A binder to this site on the UPF0102 protein A2W24_02590, from the Patescibacteria group, has to match several kinds of chemistry at once. A helix presents nonpolar side chains among charged ones, while the neighbouring loop and strand offer glutamates, leucines and exposed backbone groups. The variants below examine how a nanobody meets this surface. All structures and outcomes come from a computational model, so they are plausible predictions that no measurement has confirmed.

Target sequence: MKQFNRQTGKKAEALAVAVLREKGYKILEQNWGNKFGEIDIIAQDGKTLVFVEVKAKTGTNLGTPEEMVGQGKLGKVQQMAMRYLEGKDVPCRIDVVAVVLEASGELERLTHYENVY

Starting nanobody: EVQLVESGGGLVQPGGSLRLSCAASGFTFGDSAISWVRQAPGKGLEWIGRIIGEEYTSYNPSLKSLVTISRDNSKNTLYLQMNSLRAEDTATYYCAKPKTAGNLGKSVDYLAYWGQGTTVTVSS

Co-folded model of the target and the binder:
């Protein structure tokens, strides 16, 4: 059953949004996409558009959420970011927010990695 | 200018309850990540817990049954509710926040802005 993993992902995304807002980002979109892919969060950091991939795990016994971020996934995020931009030439970047939750659902660790692709 | 001011400390009997307040100014309170930390006499800093934004709380496992963190955005105030207090809960209690929430854990690491503290004494 994957219900816990779905709740883990939703919790992690909400935490990422809260952290981005704390840092002064404006949240533009969540779960934006189409049948080809999805961007977890699209935000504005000053003049820069930021496309954010949220990676979450409960515990780290099967590796860290950072280990789950591969070039293939970030490449798909870039493709979706280009669709969002529709050819506009604006400053942008791709970030990762890595989230480790405890079994209780409480935050164990969060790390925001800027400009990872 | 970030300011955090704790209040509500005092003398309480074992088994009693107390609610501490942290008045905040100089930053956007409702989105903030703010921690409660304590320091017992002669001891190091002990992270109690943290709230992020409106509802995401995390607690030190050893203190989770004792405390509840909440906030009132209309008053820019963070609260620490403490119940079933014991003599070992005697400490100075601080609220503290990081400069940014880009590195969060269950620790005092990255906490940059601190209040002056409020003292709680649990004694018969």
């Amino acid at each position: 059953m994957k219900q816990f993993n779905r709740q883990t992902g939703k919790k992690a995304e909400a935490l990422a949004v809260a952290v981005l807002r704390e840092k002064g980002y404006k949240i533009l979109e969540q779960n934006w996409g189409n049948k080809f892919g999805e961007i977890d969060i699209i935000a504005q950091d000053g003049k820069t558009l930021v496309f954010v991939e949220v990676k979450a795990k409960t515990g780290t016994n099967l590796g860290t959420p950072e280990e789950m971020v591969g070039q293939g996934k970030l490449g798909k995020v870039q493709q979706m970011a280009m669709r969002y931009l529709e050819g506009k030439d604006v400053p942008c970047r791709i970030d990762v927010v890595a989230v480790v939750l405890e079994a209780s659902g409480e935050l164990e660790r969060l790390t925001h990695y800027e400009n990872v692709y | 200018e970030v300011q955090l001011v704790e209040s509500g400390g005092g003398l309480v009997q074992p088994g009693g309850s107390l609610r501490l307040s942290c008045a905040a100014s100089g930053f956007t309170f409702g989105d903030s990540a703010i921690s409660w930390v304590r320091q017992a006499p002669g001891k190091g800093l002990e992270w109690i817990g943290r709230i992020i934004g409106e509802e995401y709380t995390s607690y030190n496992p050893s203190l989770k049954s004792l405390v509840t963190i909440s906030r009132d955005n209309s008053k820019n105030t963070l609260y620490l509710q403490m119940n079933s207090l014991r003599a070992e809960d005697t400490a100075t209690y601080y609220c503290a926040k990081p400069k940014t929430a880009g590195n969060l854990g269950k620790s005092v690491d990255y906490l940059a802005y601190w209040g002056q503290g409020t003292t709680v004494t649990v004694s018969s």

Residues are numbered sequentially along each chain, not by an antibody scheme. Each trial is compared with the parent sequence, meaning the best design up to that point.

## Trial 1: L104->D

With L104->D in CDR3, the nanobody is predicted to bind more weakly. The leucine rests against target L107, and its backbone hydrogen-bonds to that of target L110. The variant cannot be placed reliably, plausibly because a carboxylate suits these nonpolar neighbours poorly.

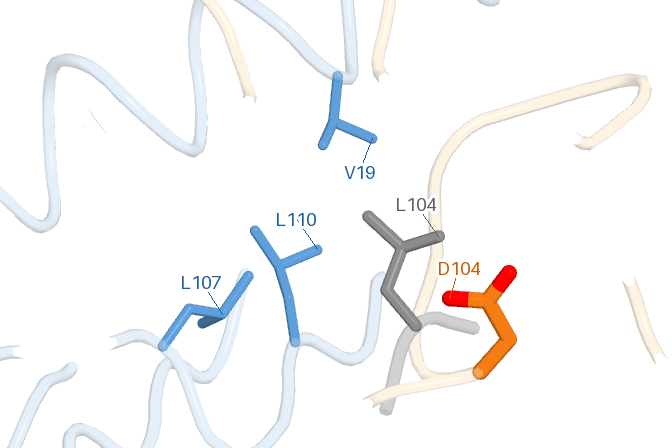
L104->D is shown with the old side chain in gray, the new one in orange, and target V19, L107 and L110 in blue. Throughout, dashed lines are the polar contacts of just the one model drawn; some don't hold up in repeat predictions, and the text doesn't count them.

## Trial 2: N103->L

The CDR3 substitution N103->L also weakens predicted binding. The asparagine only grazes target L110 and T111, and the leucine variant has no dependable modelled position, so the contacts leave the loss unexplained.

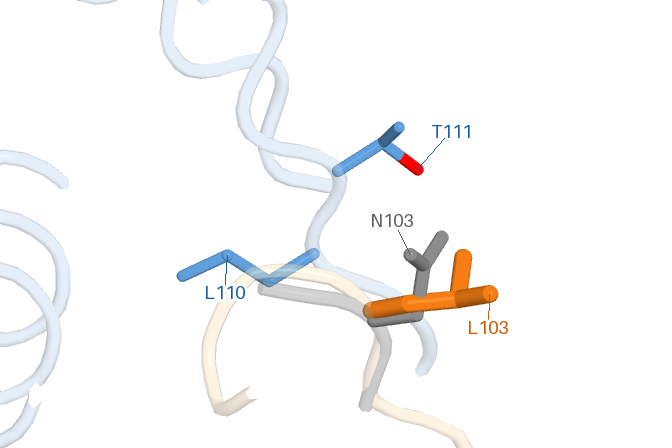
N103->L beside target L110 and T111.

## Trial 3: Y59->R

Y59->R in CDR2 is predicted to bind more tightly and enters the parent sequence. Arginine keeps the backbone hydrogen bond to target E106 and adds a salt bridge to it, a charge pairing that tyrosine cannot offer and the likely source of the gain. Binder K106 gives up its own bridge to that glutamate, while framework K64 gains a salt bridge to target E102 and a hydrogen bond to target S104.

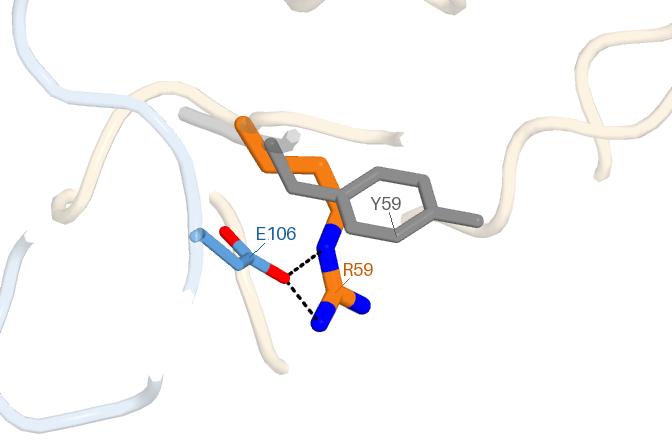
Y59->R beside target E106.

## Trial 4: T57->H

A nanobody carrying T57->H in CDR2 is predicted to bind much more weakly. Threonine makes only marginal contact with target E106 and L107. The larger ring may not fit there, although no trustworthy structure of the variant is available to show this.

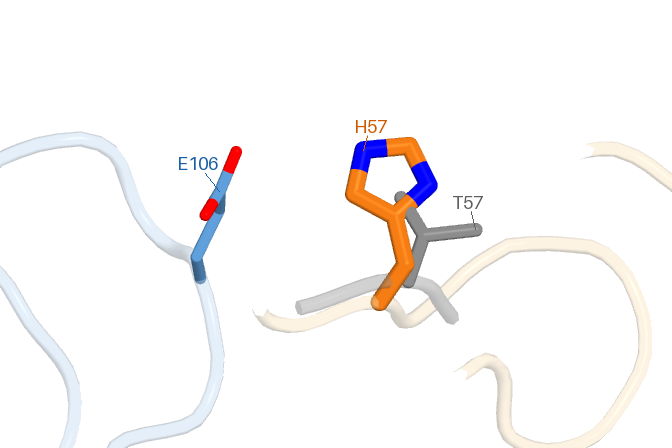
T57->H near target E106.

## Trial 5: N103->S

Predicted binding is far weaker with N103->S, and the complex becomes uncertain. The asparagine's faint contact with target L110 and T111 does not account for this, but a small polar side chain is evidently not enough.

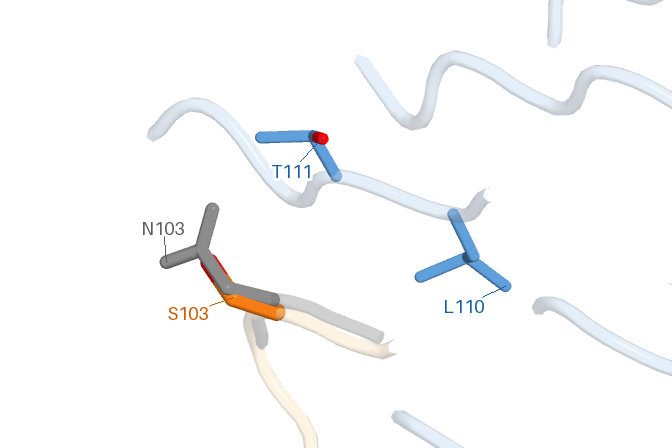
N103->S with target L110 and T111.

## Trial 6: L104->M

The L104->M variant is predicted to bind much more weakly. Methionine preserves nonpolar character, yet no reliable bound arrangement emerges. Together with the aspartate result, this suggests that the fit against target L107 depends on leucine's branched shape.

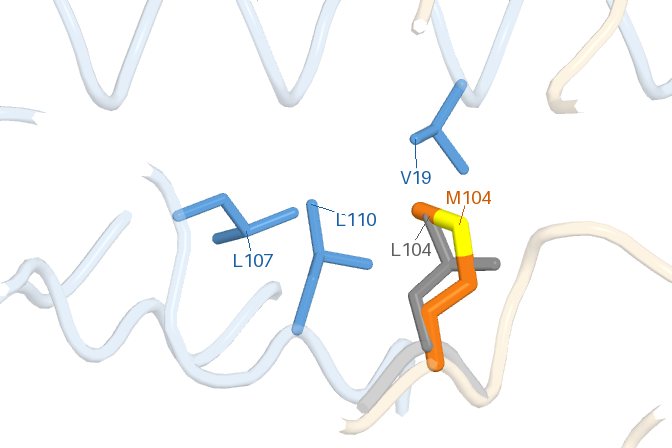
L104->M among target V19, L107 and L110.

## Trial 7: S58->N + N103->F

Combining S58->N + N103->F gives much weaker predicted binding. In the parent sequence, S58 of CDR2 lies against target L107 and hydrogen-bonds to its backbone, while N103 skims the target strand. The variant's placement is unresolved, and neither substitution can be blamed separately.

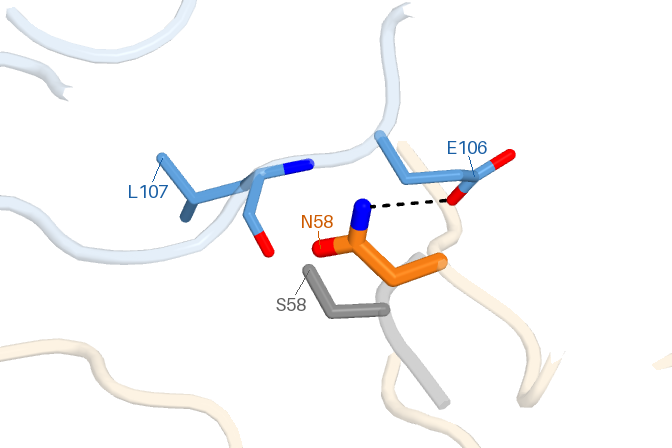
S58->N beside target E106 and L107.

## Trial 8: I52->L

With I52->L in CDR2, the design is predicted to bind much more tightly and becomes the parent sequence. Isoleucine contacts target A18, whereas leucine reaches both A18 and V19. Moving the branch point outward probably improves the fit to this nonpolar patch of the helix. The gain comes even though binder Y56 loses contact with target K11 and binder K97 loses its salt bridge to target E22.

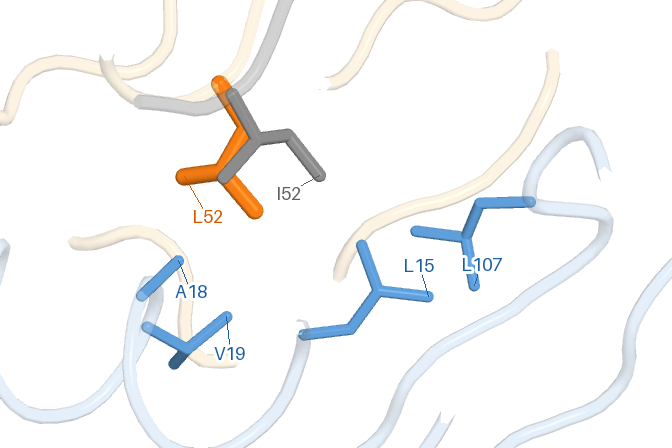
I52->L among target L15, A18, V19 and L107.

## Trial 9: Y56->F

Y56->F in CDR2 leaves predicted binding essentially unchanged, and the parent sequence stands. Both rings cover target A14, L15 and A18, and phenylalanine also meets target K11. The hydroxyl therefore seems dispensable.

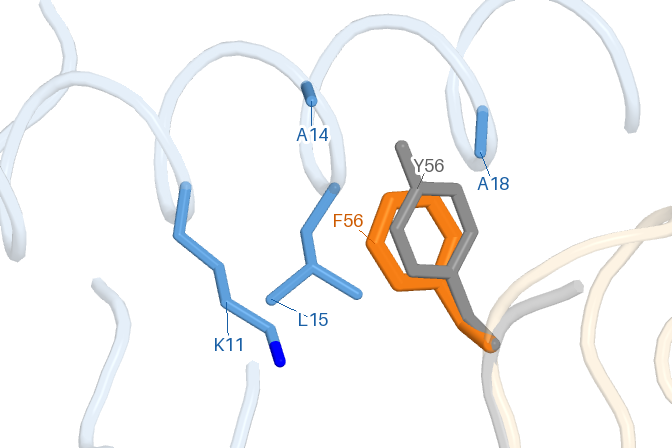
Y56->F with target K11, A14, L15 and A18.

## Trial 10: S32->A + Y56->F

The pair S32->A + Y56->F is predicted to bind more tightly, and both substitutions are carried forward. F56 makes the same contacts as in the preceding trial, and CDR1 residue 32 only brushes target E22 as either serine or alanine. Binder K97 regains its salt bridge to E22, while binder K64 loses its hydrogen bond to target S104. Since Y56->F alone is neutral, the alanine appears to supply the gain, at least alongside F56, perhaps by helping to position K97.

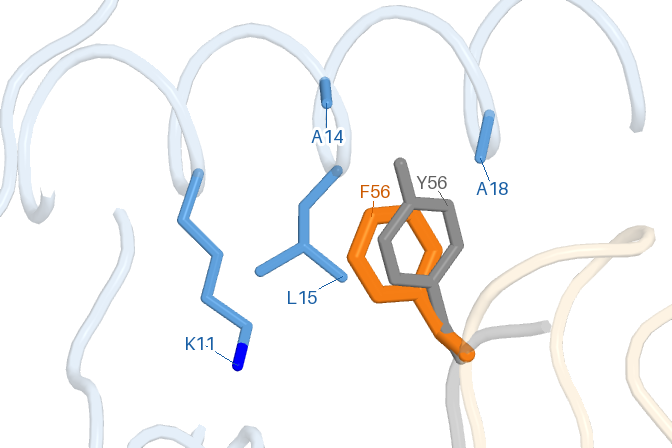
Y56->F, from the paired substitution, with target K11, A14, L15 and A18.

## Trial 11: N103->D

N103->D is predicted to bind far more weakly. Aspartate resembles asparagine in shape and keeps its slight contact with target L110 and T111, so the contacts offer no explanation. Given the losses with leucine and serine, the amide may help to hold CDR3 in shape.

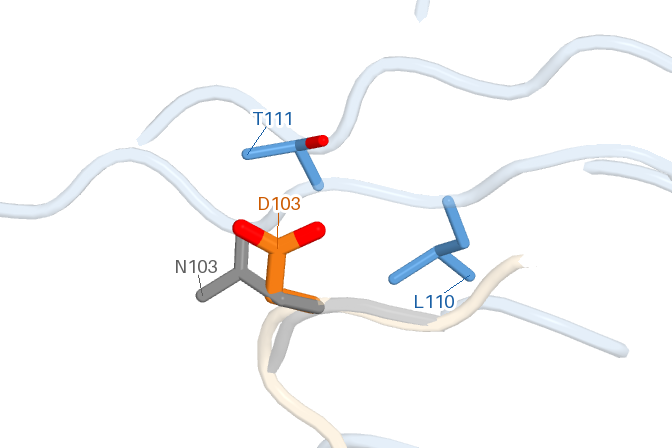
N103->D near target L110 and T111.

## Trial 12: L52->I + T57->E

Much weaker binding is predicted for L52->I + T57->E. Isoleucine trades leucine's packing against target A18 and V19 for glancing contact with L15, A18 and L107. Glutamate brings a negative charge close to target E106, which the neutral threonine scarcely met. Looser packing and repulsion could both contribute, in unknown shares.

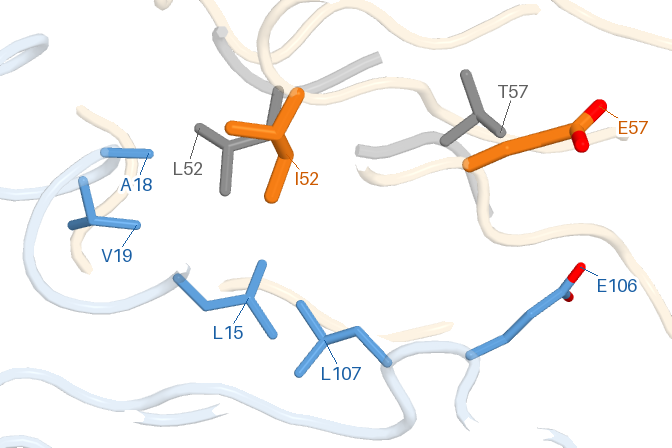
L52->I + T57->E with target L15, A18, V19, E106 and L107.

## Trial 13: R50->S

After R50->S in CDR2, the nanobody is predicted to bind much more weakly. Arginine just reaches target L107, and serine makes no lasting contact with the target. So small a difference in contact hardly explains the size of the loss.

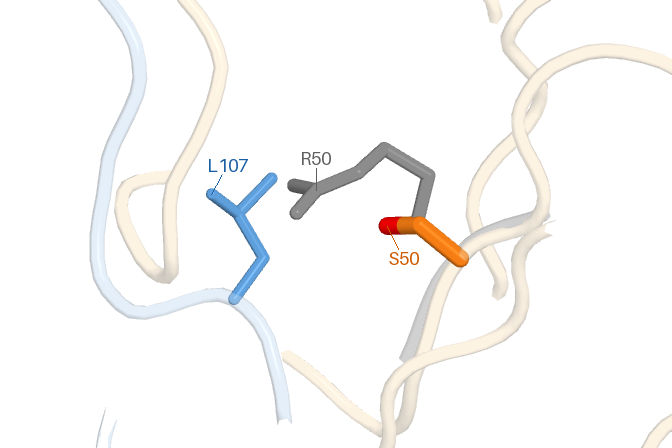
R50->S near target L107.

## Trial 14: K106->N

The CDR3 variant K106->N is predicted to bind about as tightly as the parent sequence and is not retained. Asparagine replaces the salt bridge to target E102 with a hydrogen bond and still lies against target E108, suggesting that a neutral polar group suffices. Elsewhere, binder K64 recovers its hydrogen bond to target S104, and binder D31 loses its packing against target R21.

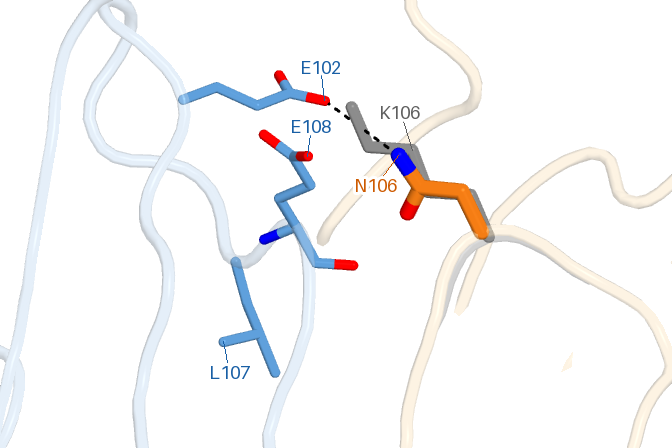
K106->N beside target E102, L107 and E108.

## Trial 15: R50->T

R50->T greatly weakens predicted binding. Like serine, threonine lacks the arginine's light contact with target L107, and here binder L52 also loses its packing against target V19. The long arginine side chain may act indirectly, supporting the residues that form the interface.

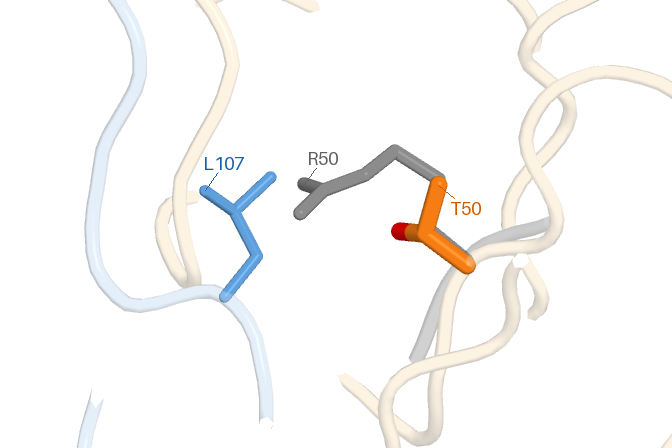
R50->T near target L107.

## Trial 16: L52->F

With L52->F, predicted binding is about the same, so leucine stays. The ring adds target L15 to the contacts with A18 and V19. However, binder F56 loses target A18, binder K97 loses its bridge to target E22, and binder D31 shifts from target R21 to E22. These changes may offset the extra packing.

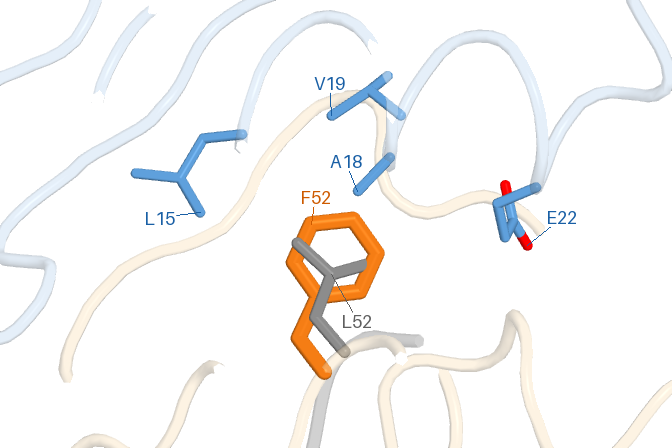
L52->F among target L15, A18, V19 and E22.

## The resulting design

The best design carries S32->A + I52->L + Y56->F + Y59->R. It is predicted to bind much more tightly than the starting nanobody, through an interface modelled with confidence.

Final sequence: EVQLVESGGGLVQPGGSLRLSCAASGFTFGDAAISWVRQAPGKGLEWIGRILGEEFTSRNPSLKSLVTISRDNSKNTLYLQMNSLRAEDTATYYCAKPKTAGNLGKSVDYLAYWGQGTTVTVSS

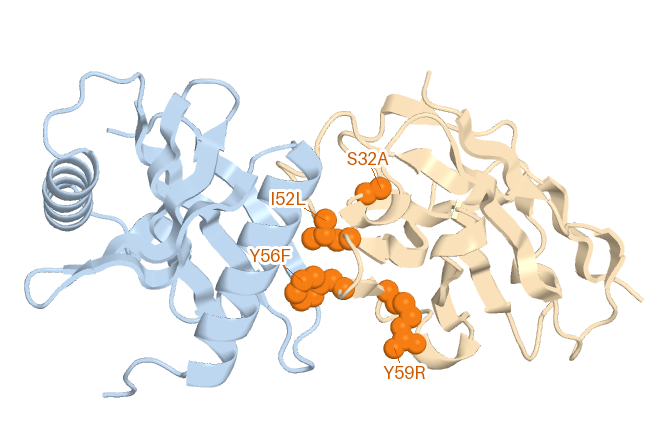
The whole final complex, with the target in pale blue, the binder in pale orange and side chains that differ from the start as orange spheres.

Against the target helix, the predictions favor nonpolar binder side chains: leucine or phenylalanine at 52 and an aromatic ring at 56, with alanine at 32 alongside F56. Binder D31, T100 and A101 extend the packing, and K97 pairs with target E22. At the acidic loop, they favor positive charge from binder R59 and K64, while position 106 accepts lysine or asparagine. The favored design also keeps hydrogen bonds from binder S58, G102 and L104 to the backbone of target L107, H112 and L110, respectively.

The predictions disfavor isoleucine at binder position 52, aspartate or methionine at 104, and histidine or possibly glutamate at 57. They also favor keeping binder R50 and N103, which make little direct contact with the target yet tolerate none of the replacements tried.